# Designing a minibinder for nitrogen regulatory protein P-II

This site on nitrogen regulatory protein P-II, from Eubacteriales, poses a mixed chemical problem. Polar strand edges lie beside greasy and charged side chains, and a binder must compensate for the water it displaces from each.

Target sequence: MEQAFEHSMILVIANQGFSAEIMEAAKEAGATGGTVVHATGSGLENLETFFGMTLKPEKELILILTQQSLRKGIMQAVMKTHGSGTDADAFVFSLPVDQVVGLTSQKNHKDRNV

Starting binder: SEEEPDFKVRAPGLEPDNDDDERIEIDIELINVEDEDEEDGTRKGILIITLYRKKGDEEKILERSRQDVRYKHFFFQ

Computed backbone of the complex, before any changes:
């Protein structure tokens, strides 16, 4: 059953060290960008976790916002080259998205010095 | 500024088992804590994932995770 959402968020959980290759596979499939997230420190003292799971230090989370029409292609590209059984051992799923805030500000701040 | 979210995404979540017009929604927030590291382009942040139930105008937080992270945005042109 198809939903009327314009965008989906693709989530990739993979072994550390493969995010650049995963992003390149996603880019070749049409992704316009993404965010690579790596857990630091123990982190485990915080509240229980994304769907009962903690992002462990040996894993990375990759968030890819995409148009719904590109969702399957991007997911398949990542799974084909970095999915289960590869060194990256990526686990890929998606959520429909009804609201996004904040990403535009990254372009508006590119001229700011530190 | 510090403690401001770099992005926030709201997605409709799983439907509850009952028929009470309840729904579960998911917020994913990435909060910048330190500006970009000049050597590798990563930032220190806090990843917050909130699962909450909506019923009419009421919202109740069911679960919230908070984890210290480093992160980097990619924008392809």
């Amino acid at each position: 059953m198809e939903q009327a959402f314009e965008h989906s968020m693709i989530l990739v959980i993979a072994n550390q060290g493969f995010s650049a290759e995963i992003m390149e596979a996603a880019k070749e499939a049409g992704a316009t960008g993404g965010t690579v997230v790596h857990a630091t420190g123990s982190g485990l003292e915080n509240l229980e976790t994304f769907f009962g799971m903690t992002l462990k230090p040996e894993k990375e989370l990759i968030l890819i916002l995409t148009q719904q029409s590109l969702r399957k292609g991007i997911m398949q590209a990542v799974m084909k080259t970095h999915g289960s059984g590869t060194d990256a051992d990526a686990f890929v799923f998606s959520l429909p998205v009804d609201q996004v805030v904040g990403l535009t500000s990254q372009k508006n701040h590119k001229d700011r010095n530190v | 500024s510090e403690e401001e979210p770099d992005f926030k995404v709201r997605a409709p979540g799983l439907e509850p088992d009952n028929d009470d017009d309840e729904r579960i929604e998911i917020d994913i927030e990435l909060i910048n804590v330190e500006d970009e590291d000049e050597e590798d382009g990563t930032r220190k942040g806090i990843l917050i994932i909130t699962l909450y139930r909506k019923k009419g105008d009421e919202e109740k937080i069911l679960e919230r995770s908070r984890q210290d992270v480093r992160y980097k945005h990619f924008f392809f042109q």

The 77-residue binder pairs its first strand with target Asp98 to Val101, and its fourth with target Gly34 to Thr40. All structures and binding effects here are computed, not measured. Mutations always refer to the binder, and each round modifies the current lead, initially the starting design.

## Round 1

Q: What does Q67K+H73Q do? Gln67 touches target Ala39 and hydrogen-bonds to the Leu55 backbone, while binder His73 bonds to target Thr35.

A: Predicted affinity barely moves, so the starting design stays. Lys67 finds target Ser42, Gly43 and a salt bridge to Glu45, while binder Gln73 loses its hydrogen bond. Gains and losses may cancel.

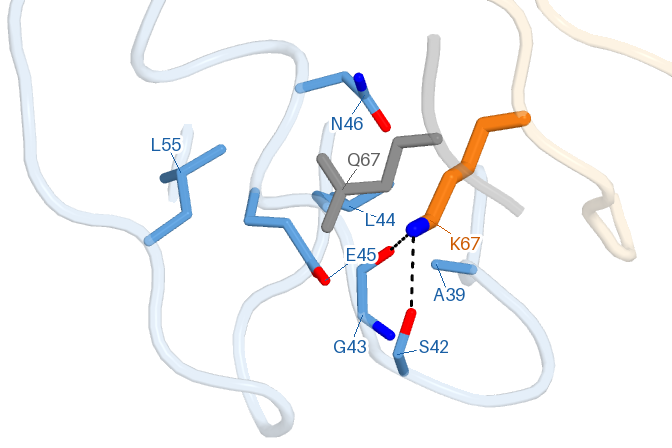
Q67K, with the old side chain gray, the new one orange, and target residues including Ser42, Glu45 and Leu55 blue. Dashes in these pictures mark polar contacts in a single prediction; a bond that most other predictions lack is treated as absent in the text.

## Round 2

Q: How does K72W+F74D+F75Q+Q77Y fare? Lys72 and Phe74 pair with the target backbone, and Phe74 rests on target Val36. Binder Phe75 and Gln77 make little or no contact.

A: The predicted effect is strongly negative, and the set is dropped. No reliable pose emerges. Putting charged aspartate against a greasy surface is one plausible cause.

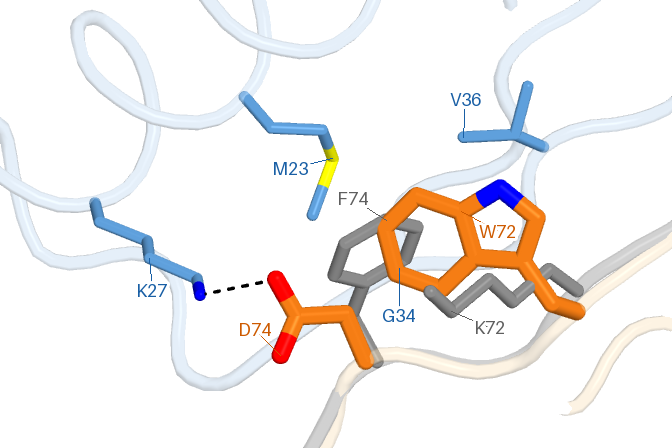
F74D+K72W near target Met23, Lys27, Gly34 and Val36.

## Round 3

Q: What about E2V+A11L+P12I+F74Y? Glu2 has no steady partner. Ala11 touches target Leu95, Pro12 meets target Phe5, Pro96 and Asp98, and Phe74 lies on target Val36.

A: This variant is predicted to bind more tightly and becomes the current lead. Leu11 additionally reaches target Met9 and Val97, and Tyr74 reaches target Met23. Ile12, which has the backbone NH that proline lacks, hydrogen-bonds to target Pro96. Val2 stays unengaged. Fuller packing and longer strand pairing probably contribute, though no mutation is tested alone.

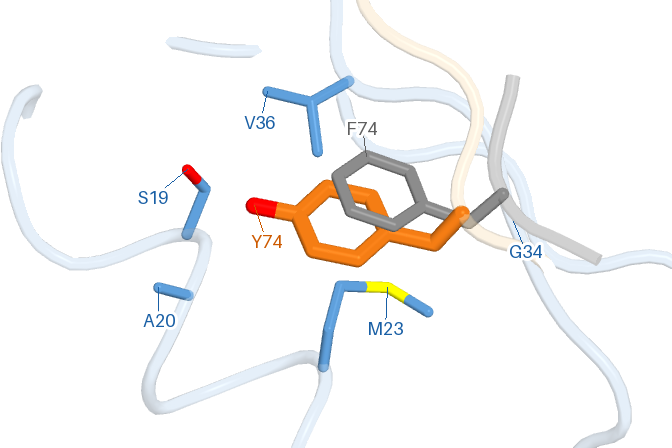
F74Y beside target Met23, Gly34 and Val36.

## Round 4

Q: Ile49 touches target Phe50, and Ser65 touches target Thr49. What follows from I49L+S65V?

A: Predicted binding is about the same, and neither mutation is kept. Leu49 spreads across target Leu47, Phe50 and Phe51, while Val65 shifts to target Asn46. The added contacts bring no evident benefit.

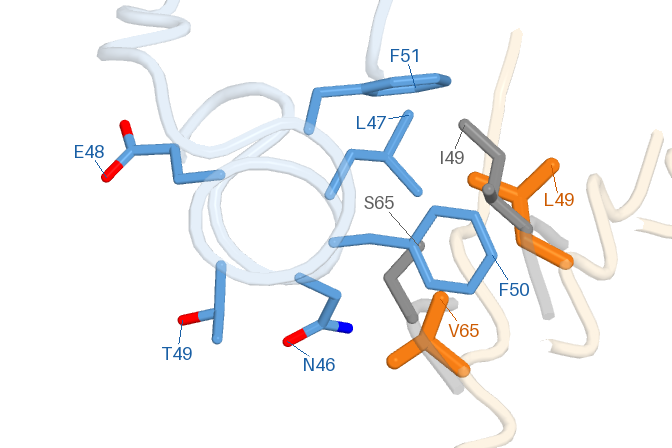
I49L+S65V against target Asn46 through Phe51.

## Round 5

Q: What happens with F7Y+I12V? Phe7 contacts target Thr35 and Leu63, and Ile12 contacts target Phe5, Pro96 and Asp98.

A: The predicted effect is neutral, leaving the current lead in place. Tyr7 trades target Thr35 for Met9. Val12 loses target Phe5 but retains its backbone bond, which may matter more.

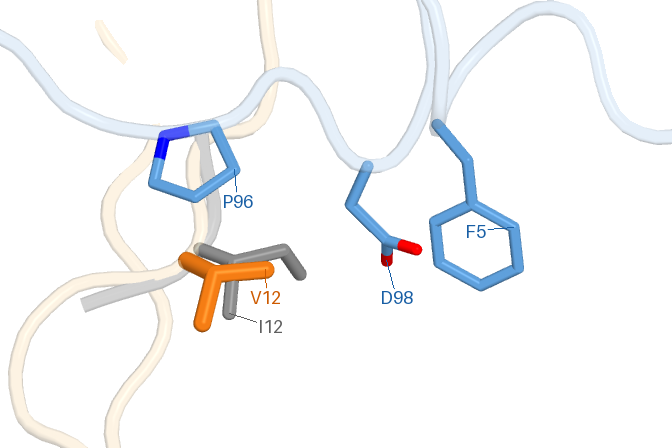
I12V with target Phe5, Pro96 and Asp98.

## Round 6

Q: And F7Q+K8R? Phe7 sits on target Thr35 and Leu63, and Lys8 leans on target Val101.

A: Predicted affinity holds level, so the pair is set aside. Gln7 hydrogen-bonds to target Thr35 and touches Leu103, while Arg8 pairs with the backbone of target Val101. These contacts may offset losing the ring.

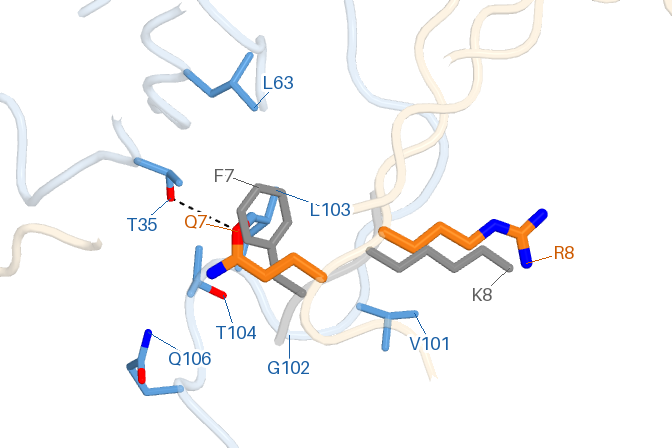
F7Q+K8R near target Thr35, Leu63, Val101 and Leu103.

## Round 7

Q: Lys8 touches target Val101, and Val69 lies against target Val37 and His38. What does K8V+V69L change?

A: The pair is expected to hurt and is discarded. Val8 gains a backbone bond to target Val101, but Leu69 loses target His38, and binder Gln67 and Asp68 lose hydrogen bonds. The larger leucine may disturb the fourth strand.

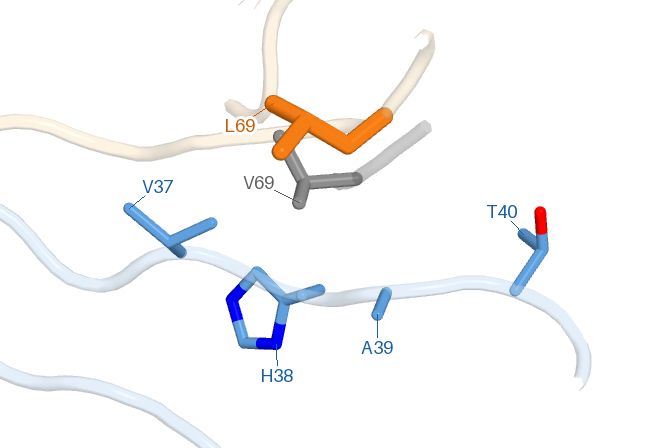
V69L beside target Val37 through Thr40.

## Round 8

Q: How does E25M+F76M compare? Glu25 sits near the like-charged target Asp98. Phe76 covers target Met23, Lys27 and Gly33 and pairs with Thr32.

A: There is no clear change in predicted binding, and the current lead stands. Met25 touches target Asp98. Met76 disengages, but binder Phe75 takes over target Met23 and Lys27. That replacement, or reduced repulsion, may compensate.

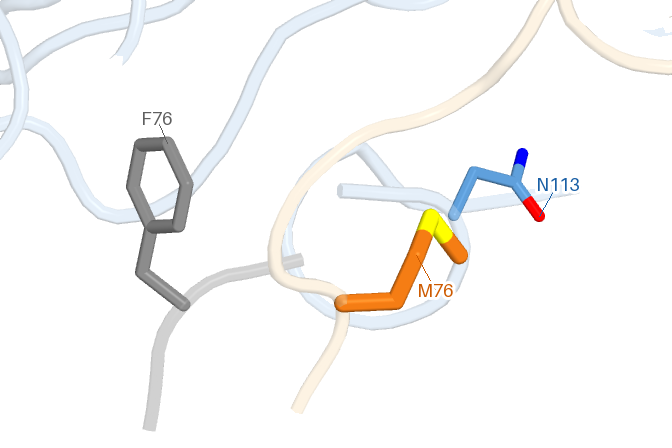
F76M with target Asn113, the old binder overlaid on the new pose.

## Round 9

Q: What comes of L30V+R64T+D68E+Y71H? Leu30 and Arg64 only graze the target. Asp68 pairs with target Thr40, and Tyr71 covers target Thr35 and Val37.

A: Predicted affinity decreases, and nothing carries forward. Glu68 preserves the pairing, but His71 loses target Thr35. A smaller, more polar ring may cover this strand less well, though the other mutations could contribute.

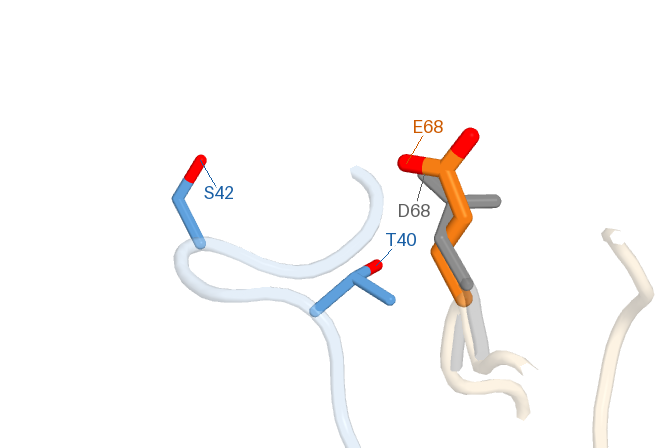
D68E near target Thr40 and Ser42.

## Round 10

Q: What does E4H+R10T+L11V+L47K do? Glu4 and Leu47 are peripheral. Arg10 pairs with target Asp98, and binder Leu11 nestles among target Met9, Leu95 and Val97.

A: The design is predicted to bind far more weakly and is dropped. Without a trustworthy pose, contacts cannot explain why. Shortening binder Leu11 or adding charge at position 47 could be responsible.

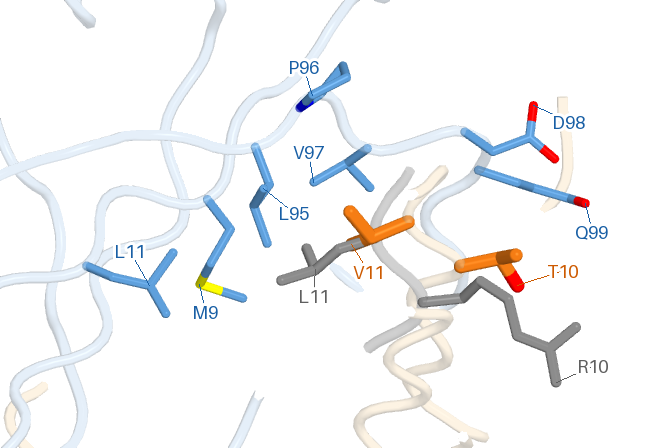
L11V+R10T near target Met9, Leu95, Val97 and Asp98.

## Round 11

Q: What about I12L+R70G? Ile12 touches target Phe5, Pro96 and Asp98, while Arg70 pairs with target His38 and touches Thr40.

A: Little changes in predicted affinity, so the current lead remains. Leu12 loses target Phe5 and Gly70 loses target Thr40, yet both keep their backbone bonds. The arginine side chain appears dispensable.

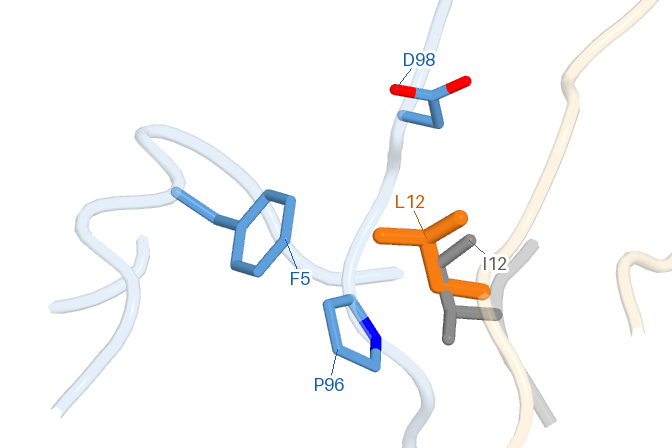
I12L beside target Phe5, Pro96 and Asp98.

## Round 12

Q: Arg10 and Asp68 bond through their backbones to target Asp98 and Thr40, respectively. How does R10L+D68S fare?

A: The pair is expected neither to help nor to hurt, and is not adopted. Both bonds persist, and Leu10 also leans on target Asp98. Backbone pairing probably explains the tolerance.

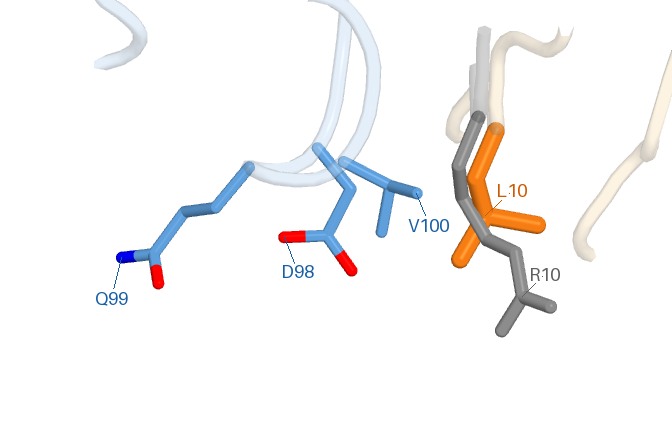
R10L alongside target Asp98, Gln99 and Val100.

## Round 13

Q: What happens with G13P+F76K? Gly13 brushes target Leu95, and Phe76 spans target Met23, Lys27, Thr32 and Gly33.

A: Predicted affinity decreases sharply, ruling the pair out. Lys76 holds only target Thr32. Pro13 meets target Leu95, but binder Ile12 loses its packing against target Pro96. Proline may distort the first strand, and lysine may be unwelcome near target Lys27. Round 8 suggests that losing Phe76 need not be costly in itself.

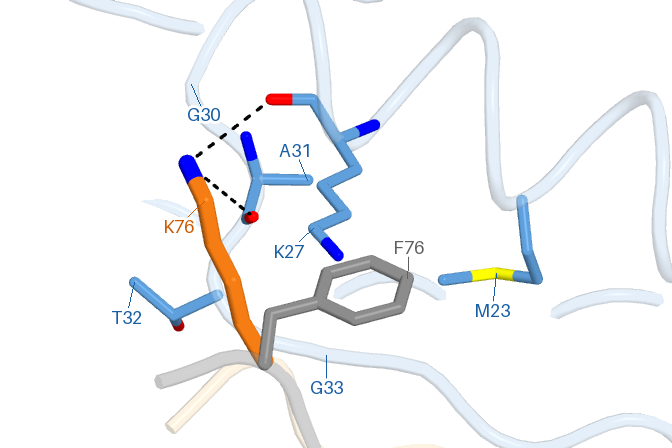
F76K near target Met23, Lys27, Thr32 and Gly33.

## Round 14

Q: And D68E+R70W? Asp68 pairs with target Thr40, which binder Arg70 also touches while pairing with target His38.

A: The predicted effect is negligible, so the current lead is retained. Glu68 and Trp70 maintain those contacts, again suggesting that the backbone does the work here.

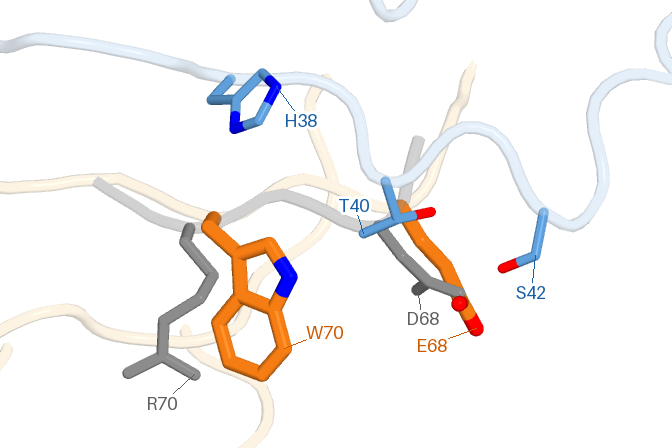
R70W+D68E beside target His38, Thr40 and Ser42.

## Round 15

Q: What does I12T+R70A+Y71F+K72S bring? Ile12, Arg70 and Lys72 pair with target Pro96, His38 and Val36, respectively. Tyr71 covers target Thr35 and Val37.

A: This combination is predicted to bind more weakly and is left behind. Those contacts all survive, so they do not explain the decline. Greater polarity at position 12 or the missing tyrosine hydroxyl might matter.

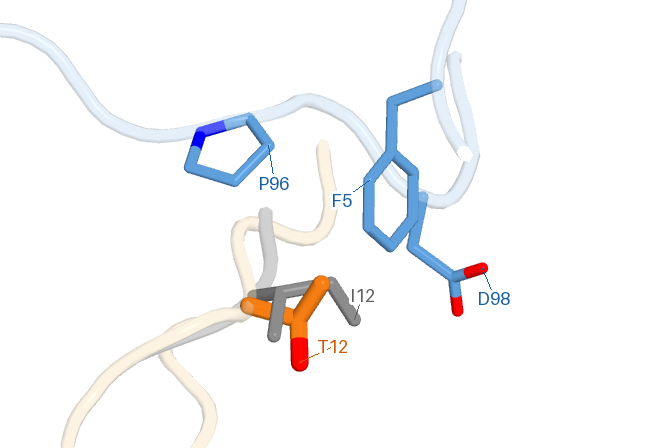
I12T against target Phe5, Pro96 and Asp98.

## Round 16

Q: Lys8 touches target Val101, and Glu25 lies near target Asp98. What does K8R+E25L do?

A: Predicted affinity increases, making this the current lead. Arg8 both touches target Val101 and bonds to its backbone. Leu25 has no steady partner, but removing the negative charge probably eases repulsion. K8R and removal of Glu25 each appear in earlier neutral rounds, so neither earns sole credit.

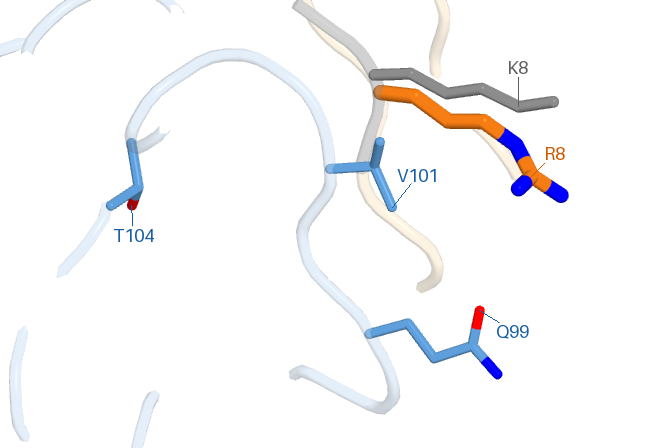
K8R near target Qln99, Val101 and Thr104.

## What this target wants

The best design comes from round 16. It carries E2V+K8R+A11L+P12I+E25L+F74Y and is predicted to bind far more tightly than the start, with a confidently modelled interface.

Final binder: SVEEPDFRVRLIGLEPDNDDDERILIDIELINVEDEDEEDGTRKGILIITLYRKKGDEEKILERSRQDVRYKHYFFQ

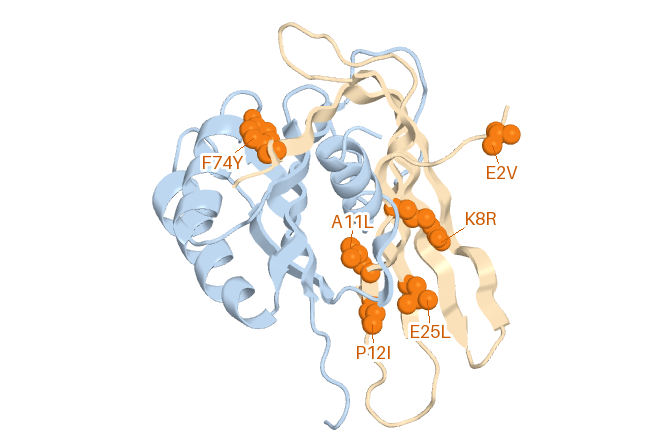
The final complex, with the target pale blue, the binder pale orange and mutated side chains as orange spheres.

The predictions favor a binder that pairs with both target strand edges and covers the greasy surfaces beside them. On the binder's first strand, that means leucine at 11 against target Met9, Leu95 and Val97, and a nonpolar residue with a backbone NH at 12. Arginine at 8 is favored together with an uncharged residue at 25. Along the fourth strand and the loop beyond, binder Val69, Tyr71, Tyr74 and Phe76 supply the packing. Positions 10, 68 and 70 act mainly through the backbone and accept varied side chains.

Because the mutations come in groups, the warnings are tentative. The predictions disfavor an acid near target Asp98, charge at binder positions 74 or 76, proline at 13, extra bulk at 69, and smaller side chains at 11 or 71.